Q: What surface of the target does this binder cover?

A: The target is a nuclear transport factor 2 family protein from Aureivirga. The 65-residue minibinder lays its second helix and tail across an aromatic-rich surface bordered by polar and charged residues. All structures and binding effects here are inferred by computation, not observed.

Q: These are the starting sequences.

Target: MKEMNKAEEEVWKLEEKYWEVLTNLDLDSYLKLWDEELVAWPSWSENIRTKNEIGGSINFVKQGEFLEFSYTLKPYSVKQYDCVVISIYVVKYIFKNTVTNQIESSKSTRILHTWKKDNGAWKIIGGMNTDPV

Binder: MSSSKNKKIKEYTLSTPGGRVRVRVEVSDDDDPAEIFEALKAAVGDNEELKLQAVIVVLEKLRLQ

Predicted complex (target, then binder):
């Protein structure tokens, strides 16, 4: 996927924003990227999740403030099908302890997101990821 | 909250330099990150290394979707 059309480029920029808002713990912006009727099945869940279930508890994020999250994204496929774009990529991430300067976790996962353009905006309507390794 | 009505036994694997530790906890079906963390924290007790891994497990849930 070396050359992307306009829709594919728009979606890839939204994937970049997705990880940026998660890194900054901006839950309002994060939730706005998901469609109200999304269906997702993340690797850590026994259940398919709805939008209300995707957001994390804000209280919990304070438990991890001493951990610095960093990531890189590698796109494998970003392909448009009419009003839908399917993005498939790898996230490699690190949790680093800012007190000890130790790397506490370094893993990767494959992510599939299905985006749909509705009312002039791209929203994620589906997703799955592999177990991080 | 209704999340406490139907608890299930869930197993989490916490990775340490000494190996993998499997921890069994009671949590609700709603996959509440705060509930999962409190259950893991209670199960690992005063083990600071395992508590750190419990934080990472839940942070991964919040971010990898």
């Amino acid at each position: 996927m070396k050359e992307m059309n306009k829709a594919e480029e728009e979606v890839w920029k939204l994937e970049e924003k997705y990880w940026e808002v998660l890194t900054n713990l901006d839950l309002d912006s994060y939730l706005k990227l998901w469609d109200e009727e999304l269906v997702a099945w993340p690797s850590w869940s026994e259940n398919i999740r709805t939008k209300n279930e995707i957001g994390g508890s804000i209280n919990f994020v304070k438990q991890g403030e001493f951990l610095e999250f960093s990531y890189t994204l590698k796109p494998y496929s970003v392909k448009q099908y009419d009003c839908v774009v399917i993005s498939i990529y790898v996230v490699k991430y690190i949790f680093k302890n800012t007190v000890t300067n130790q790397i506490e976790s370094s893993k990767s996962t494959r992510i599939l997101h299905t985006w749909k353009k509705d009312n002039g905006a791209w929203k994620i309507i589906g997703g799955m990821n592999t177990d991080p390794v | 909250m209704s999340s406490s009505k139907n608890k299930k036994i869930k197993e989490y694997t916490l990775s340490t330099p000494g190996g993998r530790v499997r921890v069994r906890v009671e949590v609700s079906d709603d996959d509440d990150p705060a509930e999962i963390f409190e259950a893991l924290k209670a199960a690992v007790g005063d083990n600071e290394e395992l508590k750190l891994q419990a934080v990472i497990v839940v942070l991964e849930k919040l971010r990898l979707q």

Binder Glu60 bonds to target Tyr93 and Lys107, while Gln65 touches target Tyr30, Trp44 and Ile54. If I introduce Glu60Val/Gln65Leu, does binding go down?

A: Yes, predicted binding drops. No reliable pose emerges, so the new contacts are unknown. Losing the polar bonds may be responsible.

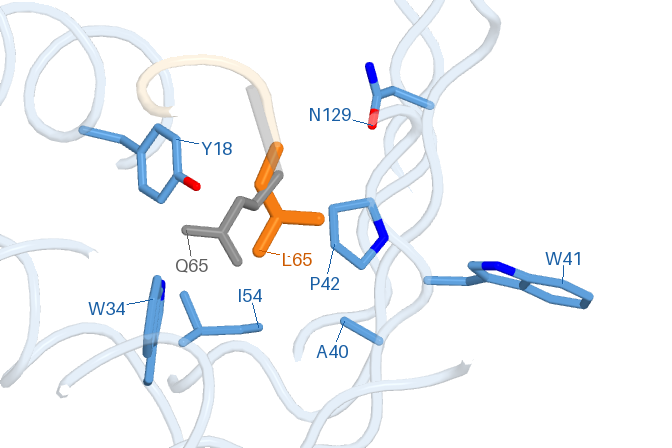
Gln65Leu near target Tyr18, Trp34 and Ile54, with the old side chain gray, the new one orange and target residues blue. Only one of the repeated predictions is pictured each time, with dashes for its possible hydrogen bonds; only those that persist from model to model count as bonds in the text.

Q: Binder Ala34, in the first helix, grazes target Ser57, and Arg63, in the second, rests on target Phe69 and Phe95. Where does Ala34Asp/Arg63Tyr stand against the baseline, the best design so far?

A: Ahead in predicted binding, so it becomes the baseline. Asp34 hydrogen-bonds to Ser57, and Tyr63 adds target Trp19, Leu22 and Leu25. A ring probably suits that hydrophobic patch better than a charge, though either substitution could contribute.

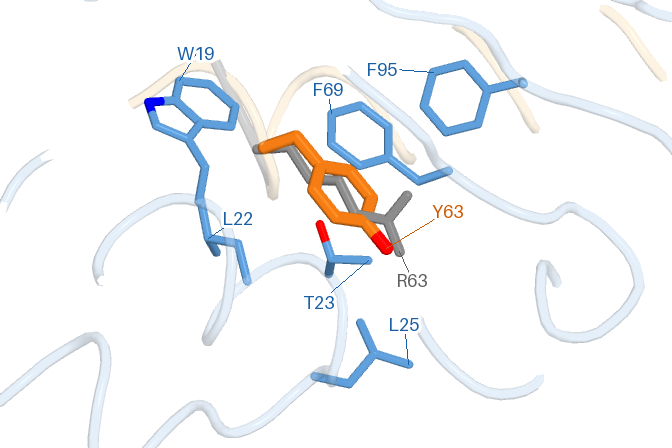
Arg63Tyr among target Trp19, Leu22, Leu25, Phe69 and Phe95.

Q: Binder Lys8, on the first strand, forms a salt bridge with target Glu46, and Val58 touches target Phe60. Would Lys8Asn/Val58Ile disrupt binding?

A: No, modelled binding looks undisturbed, and the baseline stays. Ile58 still touches Phe60, while Asn8 makes no lasting contact, suggesting the bridge is dispensable.

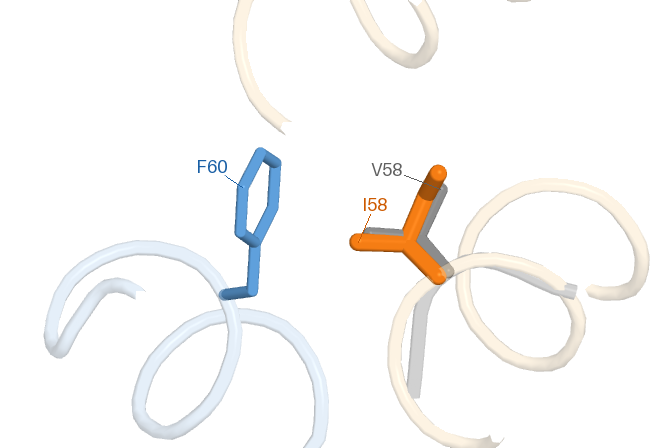
Val58Ile beside target Phe60.

Q: Binder Gln53 bonds to the backbone of target Glu104, and Leu59 lies against target Phe60 and Phe95. Is Gln53Asn/Leu59Trp favorable?

A: It is predicted to be neutral and is not kept. Asn53 bonds to Glu104, and Trp59 trades Phe60 for target Trp19, Leu22 and Phe69. Binder Leu52 loses packing, perhaps offsetting any gain.

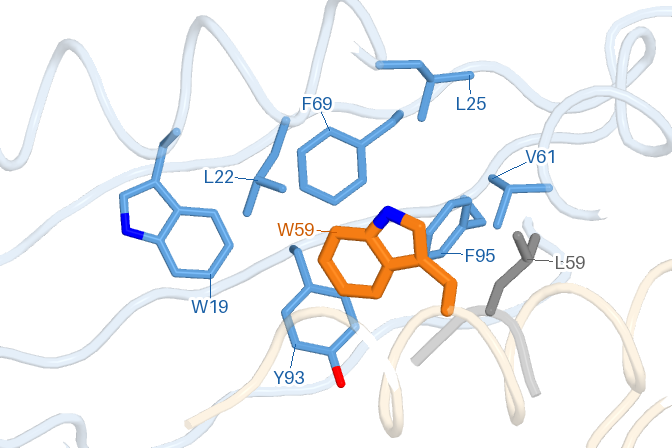
Leu59Trp among target Trp19, Leu22, Phe69 and Phe95.

Q: Binder Val55 only brushes target Gln63, Gly64 and Leu67, a helical turn from Val58 on target Phe60. Is Val55His/Val58Arg likely to be harmful?

A: No, it is computed as neutral, leaving the baseline unchanged. Both new side chains reach Gln63, but losses elsewhere, including binder Asp34's hydrogen bond, may cancel the benefit.

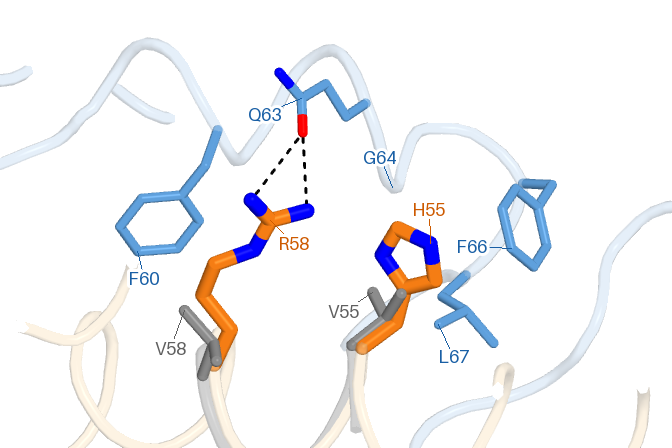
Val55His/Val58Arg near target Phe60, Gln63 and Leu67.

Q: Binder Ile56 sits against target Leu67, Phe95, Glu104 and Ser105, and Gln65 against target Trp44 and Ile54. With Ile56Arg/Gln65Glu, does binding go down?

A: Yes, it drops in the prediction. Glu65 gains a salt bridge with target Arg49, but Arg56 leaves Leu67 and lies near target Lys107, where repulsion is plausible.

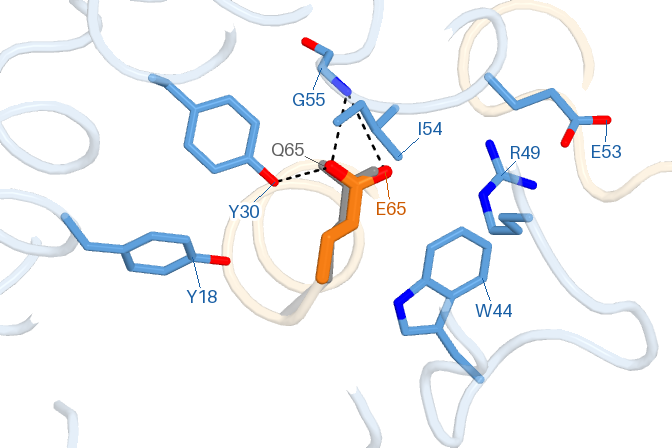
Gln65Glu near target Tyr30, Trp44, Arg49 and Ile54.

Q: Val55Leu/Glu60Lys replaces the loosely seated valine and the glutamate paired with target Lys107. Where does that design stand?

A: Behind the baseline in predicted binding. The pose shifts, Leu55 meets target Phe60 and Phe66, and Lys60 loses both the salt bridge and the bond to target Tyr93. Charge reversal is a likely cause.

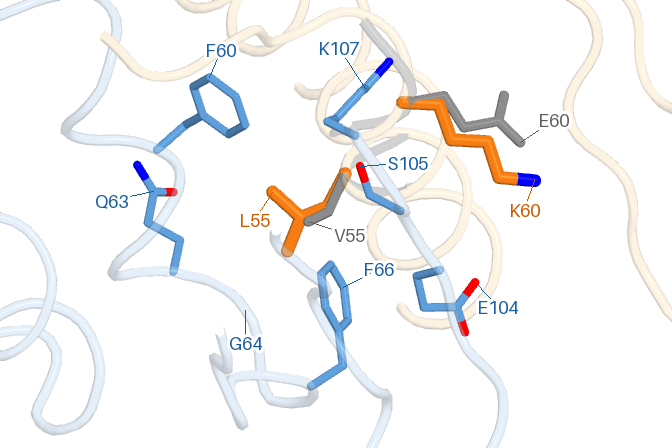
Val55Leu/Glu60Lys near target Phe60, Phe66, Glu104 and Lys107, with the old binder overlaid on the new pose.

Q: Binder loop residue Asp31 contacts target Trp44, Ser45 and Arg49, and Ile56's partners include target Phe95. Would Asp31Val/Ile56Met disrupt binding?

A: Yes, modelled binding suffers. Val31 gives up a hydrogen bond and a salt bridge, and Met56 loses Phe95. Either substitution could explain it.

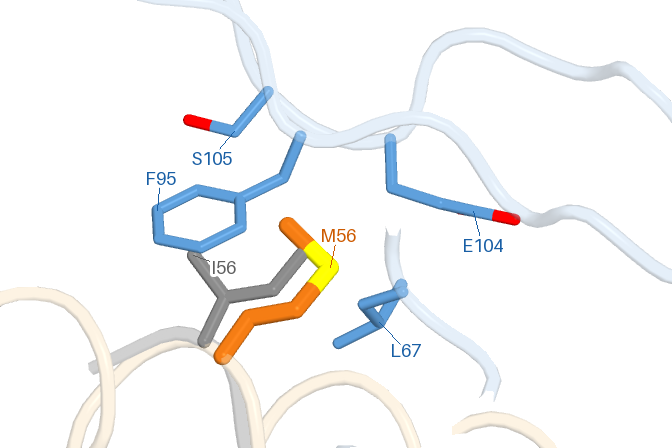
Ile56Met near target Leu67, Phe95, Glu104 and Ser105.

Q: Is Asp31Asn/Leu59Phe favorable? It changes that same aspartate and the leucine on target Phe60 and Phe95.

A: The prediction is neutral, so the baseline stands. Asn31 hydrogen-bonds to target Arg49 and Glu53, and Phe59 adds target Leu25, Val61 and Gly64. Binder Gln65 loses target Tyr18 and Trp44, possibly balancing those gains.

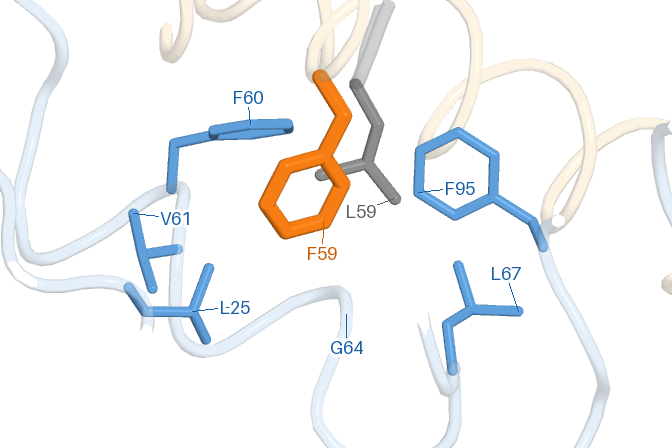
Leu59Phe among target Leu25, Phe60, Val61 and Phe95.

Q: In the baseline, binder Phe37 leans from the first helix onto target Gln63, which Val55 hardly reaches. Is Phe37Tyr/Val55Phe likely to be harmful?

A: No, it is predicted to help, and both substitutions carry forward. Tyr37 rests on target Phe60, while Phe55 covers target Phe60, Gln63, Gly64 and Leu67. The ring probably fills space that valine left open, although its effect is not isolated.

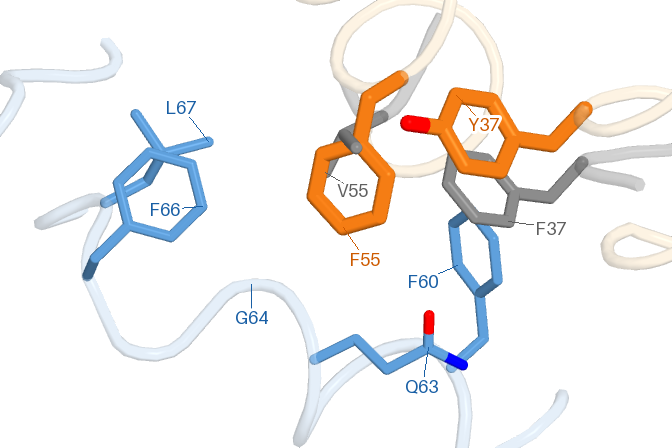
Phe37Tyr/Val55Phe near target Phe60, Gln63, Gly64 and Leu67.

Q: Binder Gln53 and Ile56 both touch the target strand at Glu104. If I introduce Gln53Glu/Ile56Leu, does binding go down?

A: Yes, computed binding falls. Glu53 loses the backbone hydrogen bond, and Leu56 no longer meets target Ser105. An acid near Glu104 may be unwelcome, and leucine's different branching may fit less well.

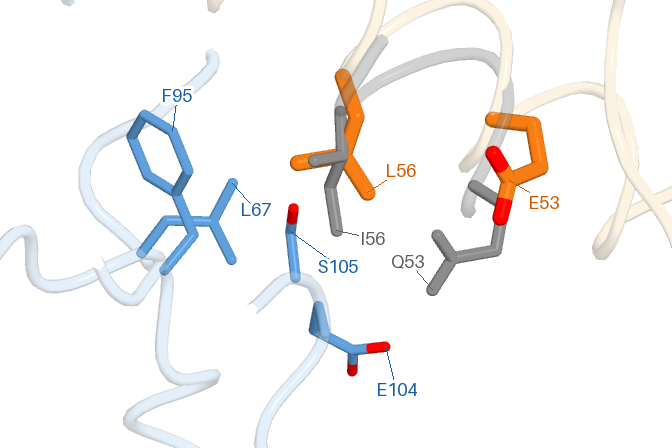
Gln53Glu/Ile56Leu near target Leu67, Phe95, Glu104 and Ser105.

Q: Binder Phe55 covers the patch around target Gly64, and Lys61 lies on target Trp44. Where does Phe55Thr/Lys61Ile stand?

A: It is predicted to trail the baseline. Ile61 keeps Trp44 and bonds to it through its own backbone, but Thr55 retains only target Phe60. The lost coverage is the likelier cost.

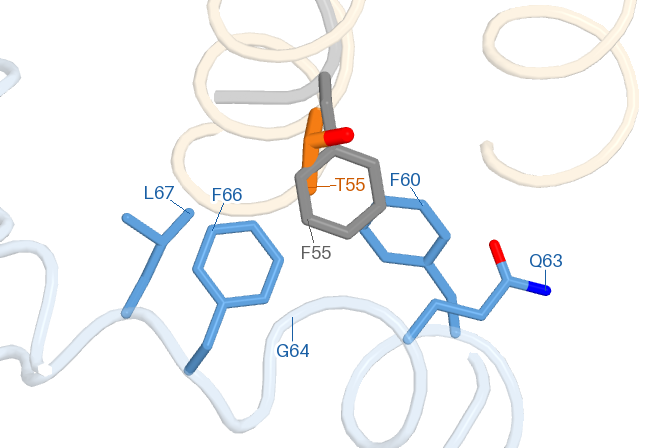
Phe55Thr near target Phe60, Gln63, Gly64 and Leu67.

Q: Binder Leu64, in the tail, touches target Trp44, Tyr93 and Pro132. Would Phe55Gln/Leu64Tyr, which also replaces that ring, disrupt binding?

A: Yes, predicted binding falls sharply. Tyr64 gains target Trp19, Thr109 and a hydrogen bond to Tyr93, yet Gln55 scarcely reaches the target. Uncovering that patch probably hurts, though Tyr64 may share the blame.

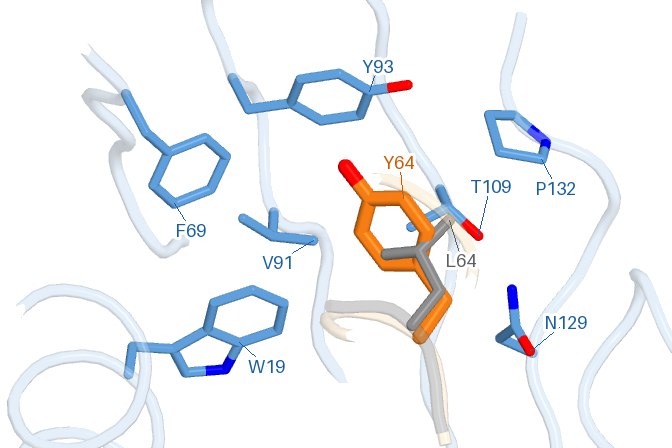
Leu64Tyr among target Trp19, Tyr93, Thr109 and Pro132.

Q: Binder loop residue Asp30 has no stable contact, and Lys61 still lies on target Trp44. Is Asp30Glu/Lys61Gln favorable?

A: Yes, it is predicted to be, and it becomes the baseline. The longer Glu30 hydrogen-bonds to target Ser45 and the backbone of target Glu46, despite that residue's like charge. Gln61 adds a bond from its backbone to Trp44. Either could help secure this target loop.

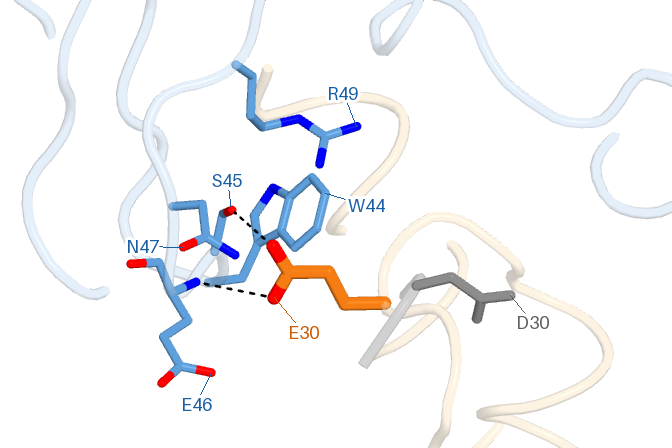
Asp30Glu near target Trp44, Ser45, Glu46 and Arg49.

Q: Is Glu30Asp/Glu60Arg likely to be harmful? Glu30 holds target Ser45 and Glu46, and Glu60 contacts target Tyr93, Lys107 and Pro132.

A: Yes, weaker binding is expected. Asp30 lets go of the loop, and Arg60 loses Tyr93 and puts a positive charge beside Lys107, probably turning attraction into repulsion.

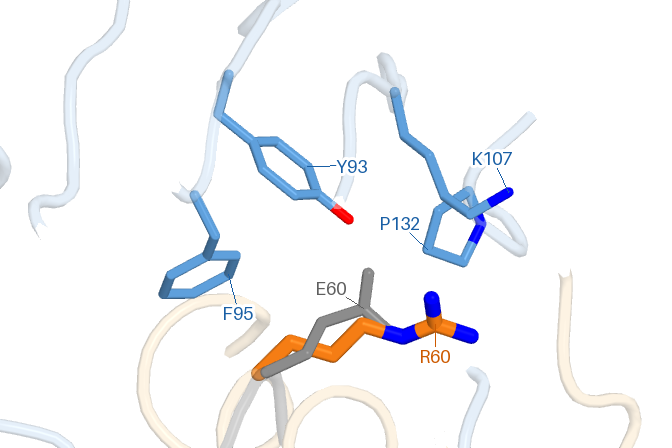
Glu60Arg near target Tyr93, Phe95, Lys107 and Pro132.

Q: Binder Gln65 now touches target Ile54 and bonds to the backbone of target Gly55, while Phe55 covers its patch. With Phe55Ile/Gln65Met, does binding go down?

A: Yes, modelled binding drops. Met65 adds target Trp34 and Pro42 but loses the Gly55 bond, and Ile55 meets only target Phe60 and Phe66. Hydrophobicity alone seems not to replace the ring and the amide.

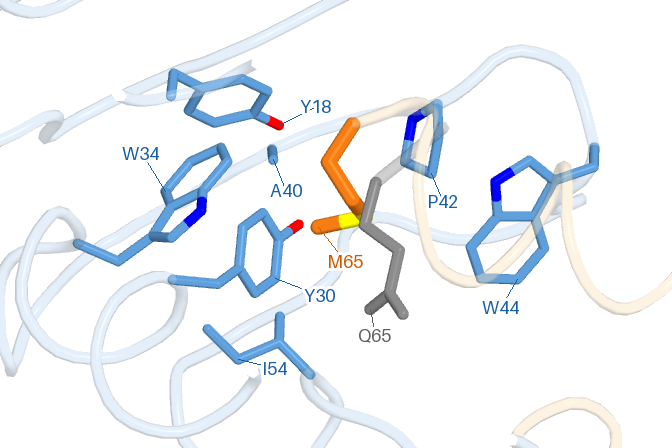
Gln65Met near target Trp34, Pro42 and Ile54.

Q: Binder Asp31 and Glu60 form salt bridges with target Arg49 and Lys107, respectively. Where does Asp31Gln/Glu60Arg stand?

A: Behind the baseline in the prediction. The binder shifts, Arg60 pairs with target Glu104, and Gln31 makes only glancing contact. The new bridge apparently does not repay those lost.

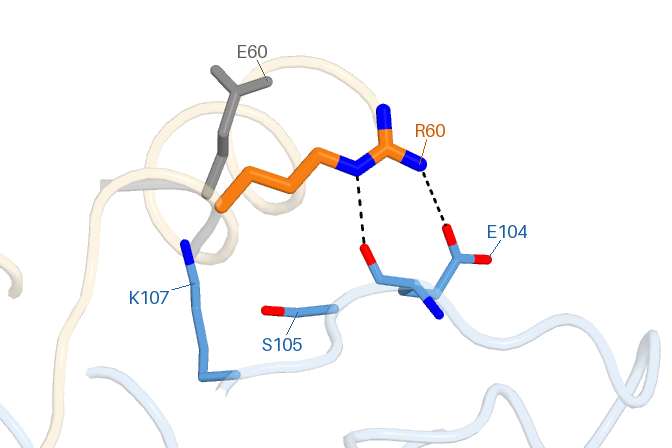
Glu60Arg near target Glu104, Ser105 and Lys107, with the old binder overlaid on the new pose.

Q: Binder Arg20, on the second strand, has no persistent contact, whereas Glu30 holds target Ser45 and Glu46. Would Arg20Pro/Glu30Asp disrupt binding?

A: No, predicted binding holds steady, and the baseline stays. Neither new residue keeps a target contact, but binder Asp31 picks up Ser45, perhaps compensating. This suggests that Glu30 is dispensable and that arginine was the main liability in Glu30Asp/Glu60Arg.

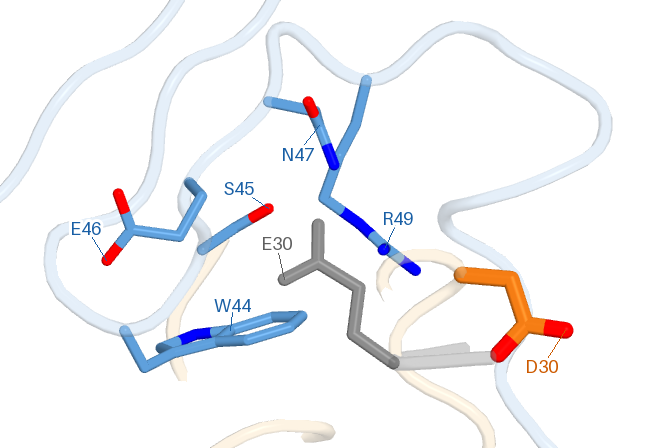
Glu30Asp near target Trp44, Ser45, Glu46 and Arg49.

Q: Which design is best overall?

A: The one carrying Asp30Glu/Ala34Asp/Phe37Tyr/Val55Phe/Lys61Gln/Arg63Tyr. It is predicted to bind far better than the start, with a confidently modelled interface.

Its sequence: MSSSKNKKIKEYTLSTPGGRVRVRVEVSDEDDPDEIYEALKAAVGDNEELKLQAFIVVLEQLYLQ

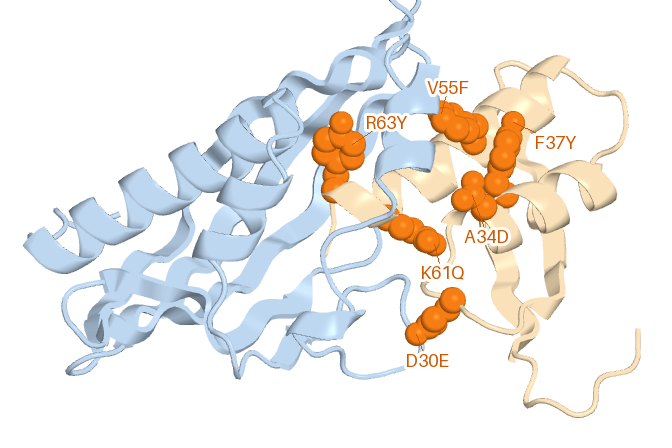
The whole final complex, with the target pale blue, the binder pale orange and side chains that differ from the start as orange spheres.

Q: What does this target want from a binder?

A: Substitutions come in pairs here, so each position's role is an inference. The predictions favor a second helix with aromatic rings at 55 and 63, covering the target patches around Phe60 and Phe69. They also favor isoleucine at 56 against target Phe95, glutamate at 60 for target Tyr93 and Lys107, and glutamines at 61 and 65 for target Trp44 and Gly55. A small polar residue at 31 appears to suit target Arg49. Binder positions 58 and 59 accept larger side chains without evident gain.

They argue against a positive charge at 56 or 60, giving up the ring at 55, or replacing Ile56, Glu60 or Gln65, even when the replacement makes new contacts.